Designing an antibody against ThiS

How can an antibody grip a surface that is partly greasy, partly charged and partly little more than backbone? That is the problem posed by this site on ThiS, a bacterial sulfur carrier protein. Hydrophobic side chains lie among glutamates, an arginine and a glycine-rich tail. Covering nonpolar surface generally pays, but polar groups that lose their water need new partners.

Target sequence: MDITVNGKAREIQDGICIQELLDQMQLDCMQVVVEHNNNIIPRQRLAETPLNNGDALEVIHFVGGG

Starting antibody variable domains: VH: EVQLVESGGGLVQPGGSLRLSCAASGFTYSNYLDHWVRQAPGKGLEWVASIYNKHDSTYYADSVKGRFTISADTSKNTAYLQMNSLRAEDTAVYYCAREIVSYEKGSLYWGQGTLVTVSS VL: DIQMTQSPSSLSASVGDRVTITCRASQSIYNNLAWYQQKPGKAPKLLIYSASTLQSGVPSRFSGSRSGTDFTLTISSLQPEDFATYYCQQAEFGLWTFGQGTKVEIK

Predicted complex (target, then binder):
Amino acid sequence: MDITVNGKAREIQDGICIQELLDQMQLDCMQVVVEHNNNIIPRQRLAETPLNNGDALEVIHFVGGG
Amino acid sequence: EVQLVESGGGLVQPGGSLRLSCAASGFTYSNYLDHWVRQAPGKGLEWVASIYNKHDSTYYADSVKGRFTISADTSKNTAYLQMNSLRAEDTAVYYCAREIVSYEKGSLYWGQGTLVTVSS
Amino acid sequence: DIQMTQSPSSLSASVGDRVTITCRASQSIYNNLAWYQQKPGKAPKLLIYSASTLQSGVPSRFSGSRSGTDFTLTISSLQPEDFATYYCQQAEFGLWTFGQGTKVEIK
């Protein structure tokens, strides 16, 4: 399936969740905030939030996270 | 180069209202949070409210919920704090801070503060 | 709500002393902790973020560390310009909490 991550197109495996994508990107979920289709997703919900074709993901760094 | 300037402080009676402004200059970023932090005379720092400009997502300290409203006008590069039903314990220097967020790192800038005095 | 308990509330030290300030979070905040310096009549100045990362332009005598929910700011050799009040801060996205502050006085 095709999604957008930080404004750039990315082809990913069907059936994965946000946490699995962060793991593939080698990102610590404690260092970032994730927006999924313009909604901030709490860290405890990253593993239960599936990715769908055409989704937009923003992976954002902030001062407290590093 | 990056500057935040607070304004709108002053003397107000209990039960009154004030609107604070935080005008930003030297910024080119599109995603940020604006924060208000206050400091009562001789006391510590207390976080008041935050807004994430991208979604107008707002966050409030329990001490101000229902009385204060944070907002932003991105076209004027300005954040606002509308303070209603003011009480003596709201007397403080009010600082604004801007937290720039991005795909790579965050940055934080502070204003110099504006004094709000709530007194009969 | 997360509580940040900072100690001591004040201390006196001589130039050249090693100064240690501690801050305890009421629950795990991971590395989402910042340290600030504030001088009278001035805005707070960020010293350390993410528990241990030194802000650009901050002297290397400042350092931060974490052990579980306990966080430490250390000044390895106190200088006259370090007379100030120091605050820890839980710095989660959109939800901030400050410690009570520690006033550092130079003898």
């Amino acid at each position: 399936m095709d999604i957008t991550v930080n404004g750039k197109a990315r082809e990913i495996q069907d059936g994965i969740c946000i946490q699995e994508l962060l793991d593939q990107m080698q990102l610590d979920c404690m260092q970032v905030v994730v927006e999924h289709n313009n909604n901030i997703i709490p860290r405890q919900r990253l593993a239960e939030t599936p990715l769908n074709n055409g989704d937009a993901l923003e992976v954002i760094h902030f001062v407290g996270g590093g | 180069e990056v500057q935040l300037v607070e304004s709108g402080g002053g003397l107000v009676q209990p039960g009154g209202s004030l609107r604070l402004s935080c005008a930003a200059s030297g910024f080119t970023y599109s995603n940020y949070l604006d924060h208000w932090v206050r400091q009562a005379p001789g006391k510590g720092l207390e976080w008041v409210a935050s807004i994430y400009n991208k979604h107008d997502s707002t966050y409030y300290a329990d001490s101000v919920k229902g009385r204060f409203t944070i907002s932003a006008d991105t076209s004027k590069n300005t954040a606002y704090l509308q303070m209603n039903s003011l009480r003596a314990e709201d007397t403080a220097v009010y600082y604004c801070a801007r937290e720039i967020v991005s795909y790579e790192k965050g940055s934080l800038y502070w204003g110099q503060g504006t004094l709000v005095t709530v007194s009969s | 709500d997360i509580q940040m308990t900072q100690s001591p509330s004040s201390l006196s030290a001589s130039v050249g002393d090693r100064v240690t300030i501690t801050c305890r979070a009421s629950q795990s905040i991971y590395n989402n902790l910042a340290w600030y310096q504030q001088k009278p009549g001035k805005a707070p100045k960020l010293l350390i973020y993410s528990a241990s990362t030194l802000q650009s332009g901050v002297p290397s005598r400042f350092s931060g560390s974490r052990s579980g929910t306990d966080f430490t700011l250390t000044i390895s050799s106190l200088q006259p310009e370090d007379f100030a009040t120091y605050y820890c801060q839980q710095a989660e996205f959109g939800l901030w909490t400050f410690g009570q502050g520690t006033k550092v006085e130079i003898k």

All structures and effects described here come from comparing computed predictions, and none is measured. HC and LC mark residues of the antibody's heavy and light chains, numbered sequentially along each chain; residues without either label belong to ThiS. Each mutant is built from, and compared with, the current lead, which at first is the starting antibody.

What happens with proline in place of LC Asn31 and valine in place of LC Tyr49?

Result: The pair is predicted to improve binding and becomes the current lead. In the first light-chain loop, LC Asn31 only grazes Gly64, whereas proline's nonpolar ring rests against Met30 and Gln31. The framework valine gives up the tyrosine's packing on Val63, and LC Tyr30 loses Met30. Proline's fit may outweigh those losses, but neither replacement is tested alone.

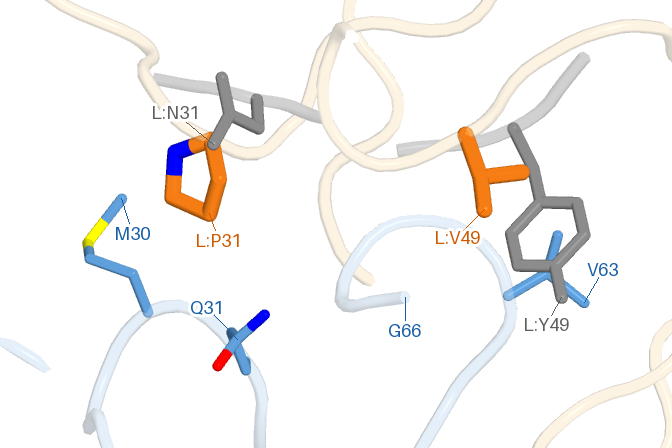
LC Asn31 to proline and LC Tyr49 to valine near Met30, Gln31, Val63 and Gly66, with old side chains gray, new ones orange and target residues blue. The close-ups each come from a single predicted structure, whose polar contacts are dashed; only those that persist from model to model count as bonds in the text.

How does leucine fare in place of HC Lys54?

Result: Computed binding goes down sharply. The lysine, in the second heavy-chain loop, lies against Glu35 and forms a salt bridge with it. The mutant has no reliable modelled arrangement, but a likely cause is that leucine cannot pair with a carboxylate.

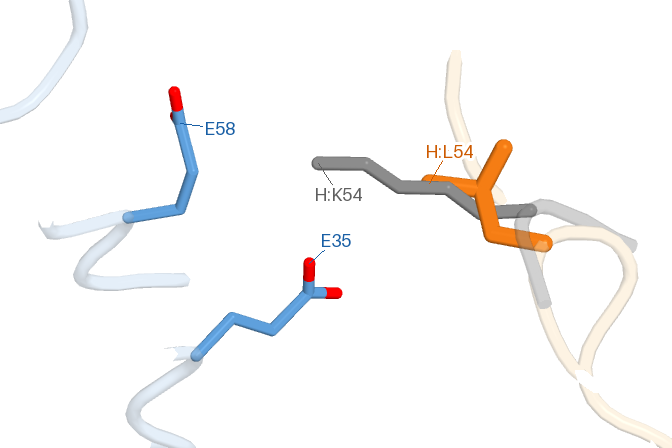
HC Lys54 to leucine, with Glu35 and Glu58.

What about glutamine in place of HC Ser102, with isoleucine in place of LC Val49?

Result: Together they are predicted to be very damaging. Glutamine, in the third heavy-chain loop, keeps serine's backbone-to-backbone hydrogen bond with His61, and isoleucine firms up the contact with Val63. LC Asn32 gains Phe62, while HC Tyr52 stops packing against Glu35. These modest shifts do not explain so large a drop.

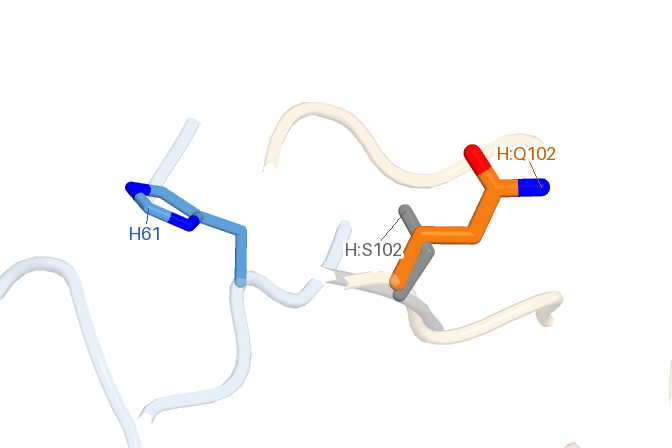
HC Ser102 to glutamine, with His61.

What does isoleucine do in place of HC Ser57?

Result: It is predicted to be advantageous and joins the current lead. Serine hardly reaches Ile40, but isoleucine packs against it from the second heavy-chain loop. Burying these two hydrocarbon side chains together probably more than repays the packing that HC His55 loses on Glu35 and Ile40.

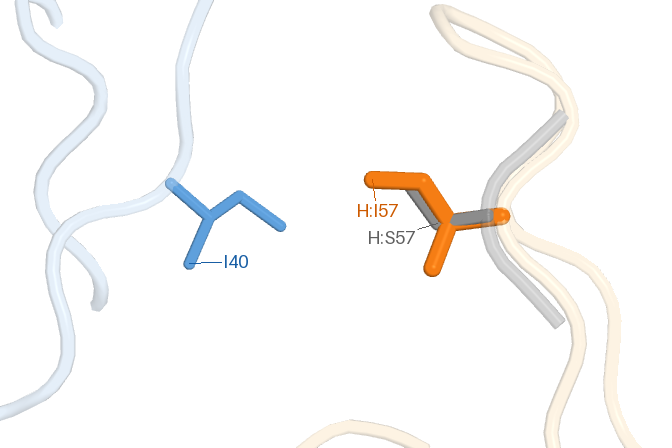
HC Ser57 to isoleucine, with Ile40.

What follows from asparagine in place of HC Val101 and methionine in place of HC Gly106?

Result: The combination is predicted to impair binding severely. Valine covers Ile60 and Phe62; asparagine keeps Ile60, loses Phe62 and hydrogen-bonds to the His61 backbone. Methionine presses on His61, Phe62 and Val63, which glycine only brushes. Despite further new contacts elsewhere, HC Ile57 loses Ile40. A polar amide on a greasy patch, crowding by methionine, or both could be responsible.

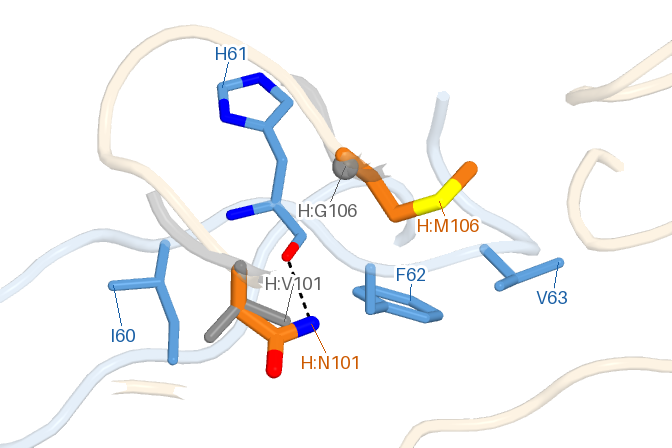
HC Val101 to asparagine and HC Gly106 to methionine, with Ile60, His61, Phe62 and Val63.

And alanine alone in place of HC Gly106?

Result: Computed binding stays about level, and the lead keeps glycine. The added methyl group meets Phe62 and Val63, so this spot in the third heavy-chain loop seems to have room for a small side chain without rewarding it.

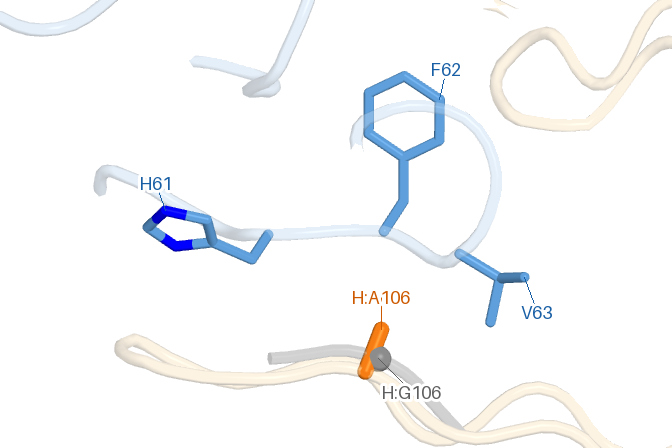
HC Gly106 to alanine, with His61, Phe62 and Val63.

What comes of phenylalanine in place of HC Ile57 and tyrosine in place of LC Val49?

Result: There is a steep fall in computed binding. Phenylalanine sits on Ile40, as isoleucine does, and the restored tyrosine packs on Val63 again. LC Asn32 and LC Ser50 even gain hydrogen bonds to the tail's backbone. The contacts leave the loss unexplained, and neither ring can be singled out.

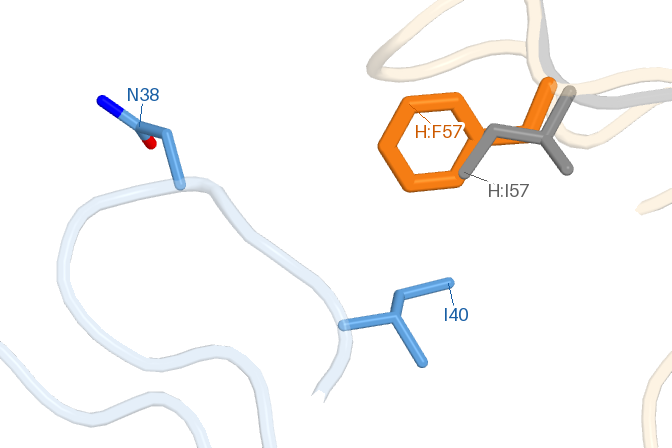
HC Ile57 to phenylalanine, with Asn38 and Ile40.

How does the antibody respond to arginine in place of HC Gly106 and tyrosine in place of LC Phe93?

Result: These replacements are predicted to be highly damaging, and no dependable complex emerges. In the lead, the glycine lies beside Phe62 and Val63, and the phenylalanine, in the third light-chain loop, covers Val33 and Phe62. Both replacements bring polar groups to nonpolar surface, so either might be at fault.

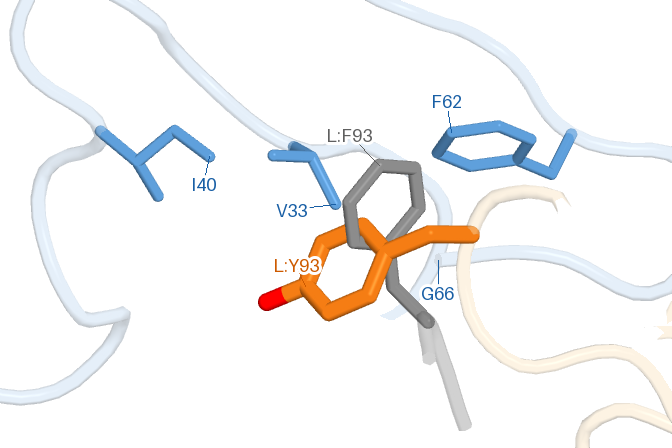
LC Phe93 to tyrosine, with Val33, Ile40, Phe62 and Gly66.

What is the effect of phenylalanine in place of LC Ala91?

Result: It is predicted to be tolerated, without benefit, and is not kept. Alanine, also in the third light-chain loop, skims Phe62 and Gly64, while the ring settles on Val63 and Gly64. Extra contact alone is apparently not enough.

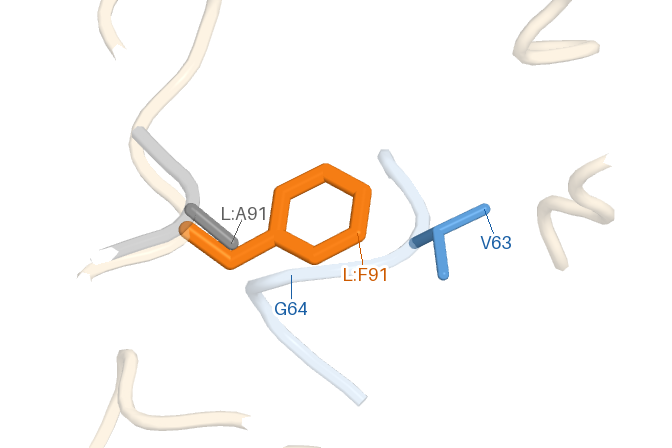
LC Ala91 to phenylalanine, with Val63 and Gly64.

What about threonine in place of LC Ser50, together with arginine in place of LC Leu95?

Result: Computed binding goes up, and both replacements carry forward. Serine, in the second light-chain loop, only lightly touches Gln31 and the tail glycines; threonine, with its extra methyl group, packs on Gly65. Neither residue at LC position 95 makes lasting contact with ThiS. Threonine offers the more visible explanation, though arginine could act indirectly.

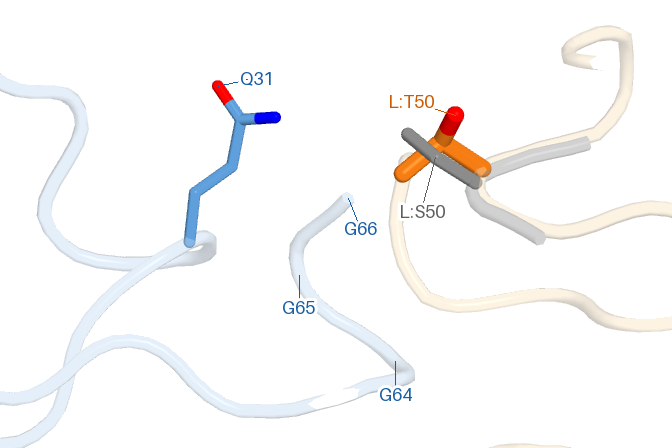
LC Ser50 to threonine, with Gln31, Gly64, Gly65 and Gly66.

How does glutamate behave in place of LC Asn32?

Result: It is predicted to impair binding greatly. Asparagine, in the first light-chain loop, hydrogen-bonds to the backbones of Met30 and Gly64. Glutamate trades these for a salt bridge with Arg43, but LC Glu92 loses its own bridge to that arginine. LC Tyr30 gains Met30 and LC Phe93 gains Ile40. The salt bridge merely changes hands, probably at the price of an extra charge near nonpolar surface.

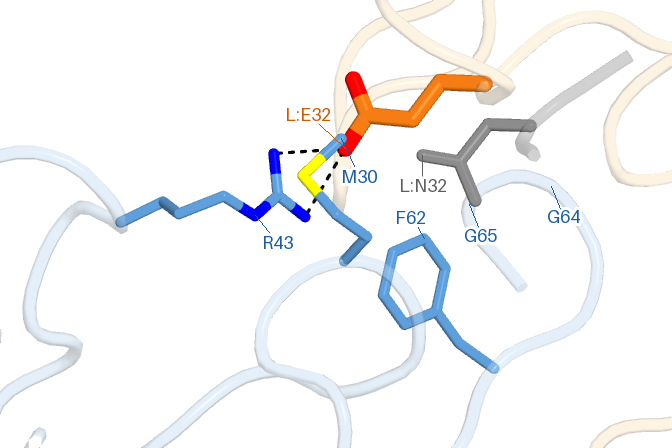
LC Asn32 to glutamate, with Met30, Arg43, Phe62, Gly64 and Gly65.

What happens with histidine in place of HC Tyr103?

Result: Predicted binding is essentially unchanged, so tyrosine stays. From the third heavy-chain loop, tyrosine packs on Asn6 and Glu58 and hydrogen-bonds to Glu58. Histidine keeps that bond and the backbone link to His61, and adds a bond to Asn6, although packing on Glu58 goes, as does that of HC Tyr52 on Glu35. Either polar ring appears to suit this polar corner.

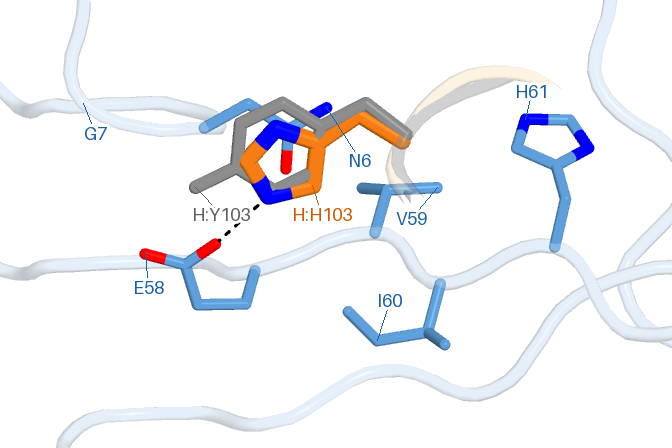
HC Tyr103 to histidine, with Asn6, Glu58 and His61.

And phenylalanine in place of both HC Lys54 and HC Tyr103?

Result: Computed binding goes down a long way. The rings preserve packing on Glu35, Asn6 and Glu58, but the salt bridge to Glu35 and the hydrogen bond to Glu58 vanish. Covering carboxylates while removing their partners is probably costly, though each replacement's share is unknown.

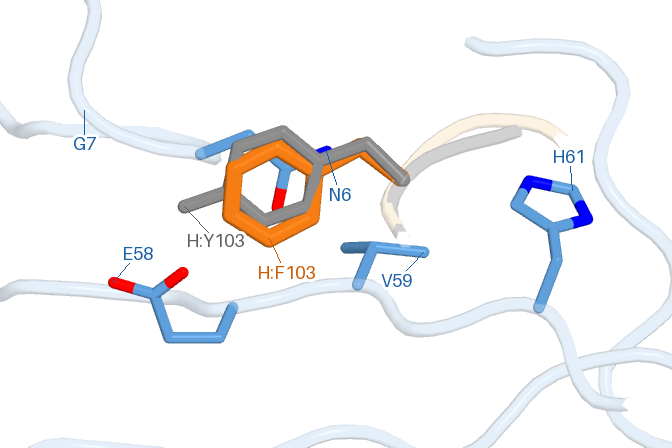
HC Tyr103 to phenylalanine, with Asn6, Glu58 and His61.

What does serine do in place of HC Tyr52?

Result: The mutant is predicted to bind far more weakly, and its placement on ThiS is uncertain. Tyrosine, in the second heavy-chain loop, hydrogen-bonds to Glu35 and lies against both Glu35 and Ile40. Serine retains a hydroxyl but presumably lacks the reach and surface for these jobs.

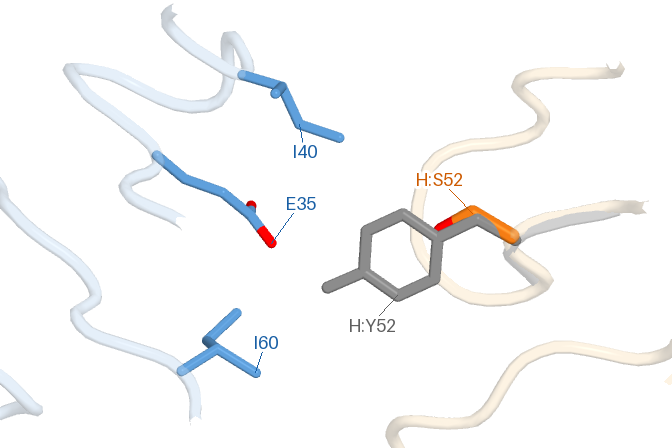
HC Tyr52 to serine, laid onto the earlier design's pose, with Glu35, Ile40 and Ile60.

How does histidine fare in place of HC Lys54?

Result: It is predicted to impair binding, though less than leucine does. A hydrogen bond to Glu35 replaces the salt bridge, and HC His55 loses its own bond to that glutamate. Histidine is mostly uncharged at neutral pH, so the comparison suggests that polarity helps here and a full positive charge helps more.

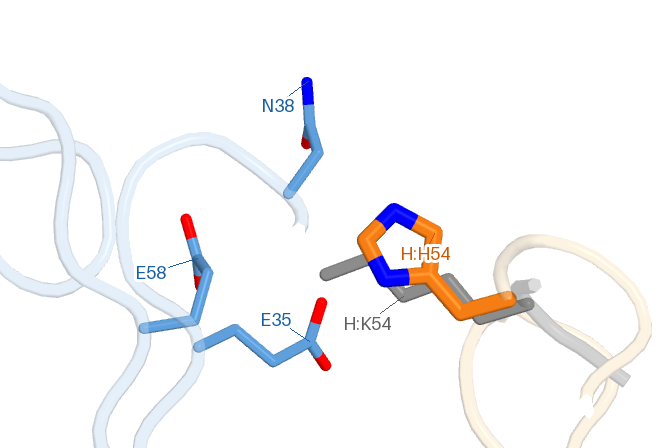
HC Lys54 to histidine, with Glu35, Asn38 and Glu58.

What follows from leucine in place of LC Asn32?

Result: This replacement is predicted to improve binding and enters the current lead. Leucine gives up asparagine's two backbone hydrogen bonds and packs against Met30 and Phe62, while LC Val49 closes on Val63. Taken with the glutamate mutant, this suggests that the position prefers hydrophobic burial to polar pairing.

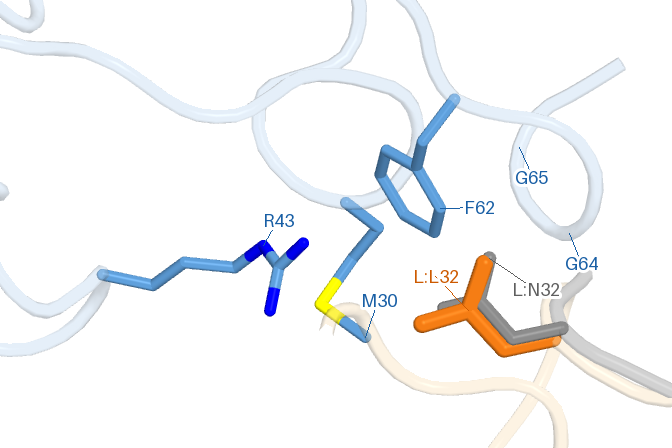
LC Asn32 to leucine, with Met30, Arg43, Phe62, Gly64 and Gly65.

What comes of tyrosine in place of HC Leu108 and methionine in place of LC Pro31?

Result: The pair is predicted to be severely damaging, and the model finds no trustworthy binding geometry. In the lead, the leucine rests on Val63 and the proline on Met30 and Gln31. Tyrosine could crowd the interface, or losing proline could loosen its loop; this mutant cannot separate the two.

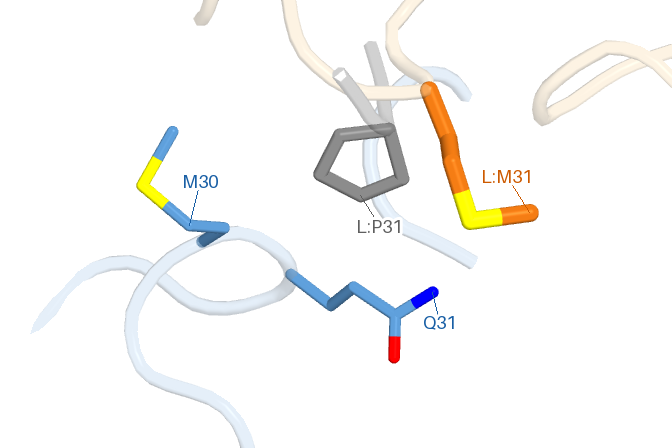
LC Pro31 to methionine, with Met30 and Gln31.

What about tyrosine in place of HC His55, with phenylalanine in place of LC Ala91?

Result: Computed binding hardly moves, and the lead stands. Tyrosine reproduces histidine's hydrogen bond to Glu35 and packing on Glu35 and Asn38, and also reaches Ile40. Phenylalanine again meets Val63 and Gly64. Since it makes little difference alone in an earlier lead, both replacements are probably just tolerated.

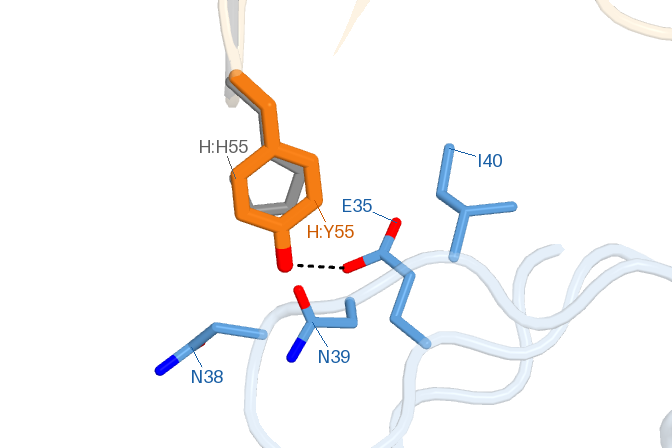
HC His55 to tyrosine, with Glu35, Asn38, Asn39 and Ile40.

The best design overall is the lead that gains LC Leu32, and it also carries HC Ile57, LC Pro31, LC Val49, LC Thr50 and LC Arg95. It is predicted to bind far better than the starting antibody, with a confidently modelled interface.

Its sequence: VH: EVQLVESGGGLVQPGGSLRLSCAASGFTYSNYLDHWVRQAPGKGLEWVASIYNKHDITYYADSVKGRFTISADTSKNTAYLQMNSLRAEDTAVYYCAREIVSYEKGSLYWGQGTLVTVSS VL: DIQMTQSPSSLSASVGDRVTITCRASQSIYPLLAWYQQKPGKAPKLLIVTASTLQSGVPSRFSGSRSGTDFTLTISSLQPEDFATYYCQQAEFGRWTFGQGTKVEIK

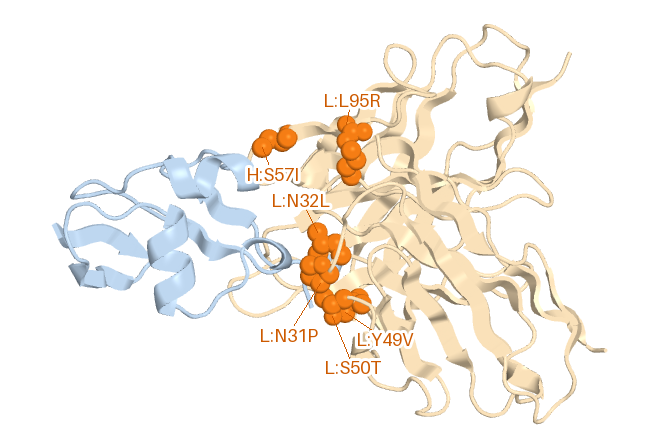
The whole final complex, with ThiS pale blue, the antibody pale orange and side chains that differ from the start as orange spheres.

So what does ThiS want from a binder? The predictions favor nonpolar side chains over its greasy surface, most clearly HC Ile57 on Ile40 and LC Leu32 between Met30 and Phe62. HC Val101, HC Leu108 and LC Phe93 complete the cover of Val33, Ile60, Phe62 and Val63. LC Pro31, LC Val49 and LC Thr50 line the Met30 region and the tail, though their support comes from paired replacements.

The predictions also favor a partner for each charge. Glu35 is best served by positive HC Lys54 and the long, hydrogen-bonding HC Tyr52, with histidine or tyrosine at HC position 55. Glu58 accepts either of those rings at HC position 103, and Arg43 pairs with LC Glu92. Between these sites, the backbone of HC Ser102 holds His61.

The modelled results argue against removing the charge at HC position 54, shrinking HC Tyr52 or putting an acid at LC position 32. Large residues at HC position 106 are suspect, although tested only in pairs, and added bulk at LC position 91 brings no predicted gain.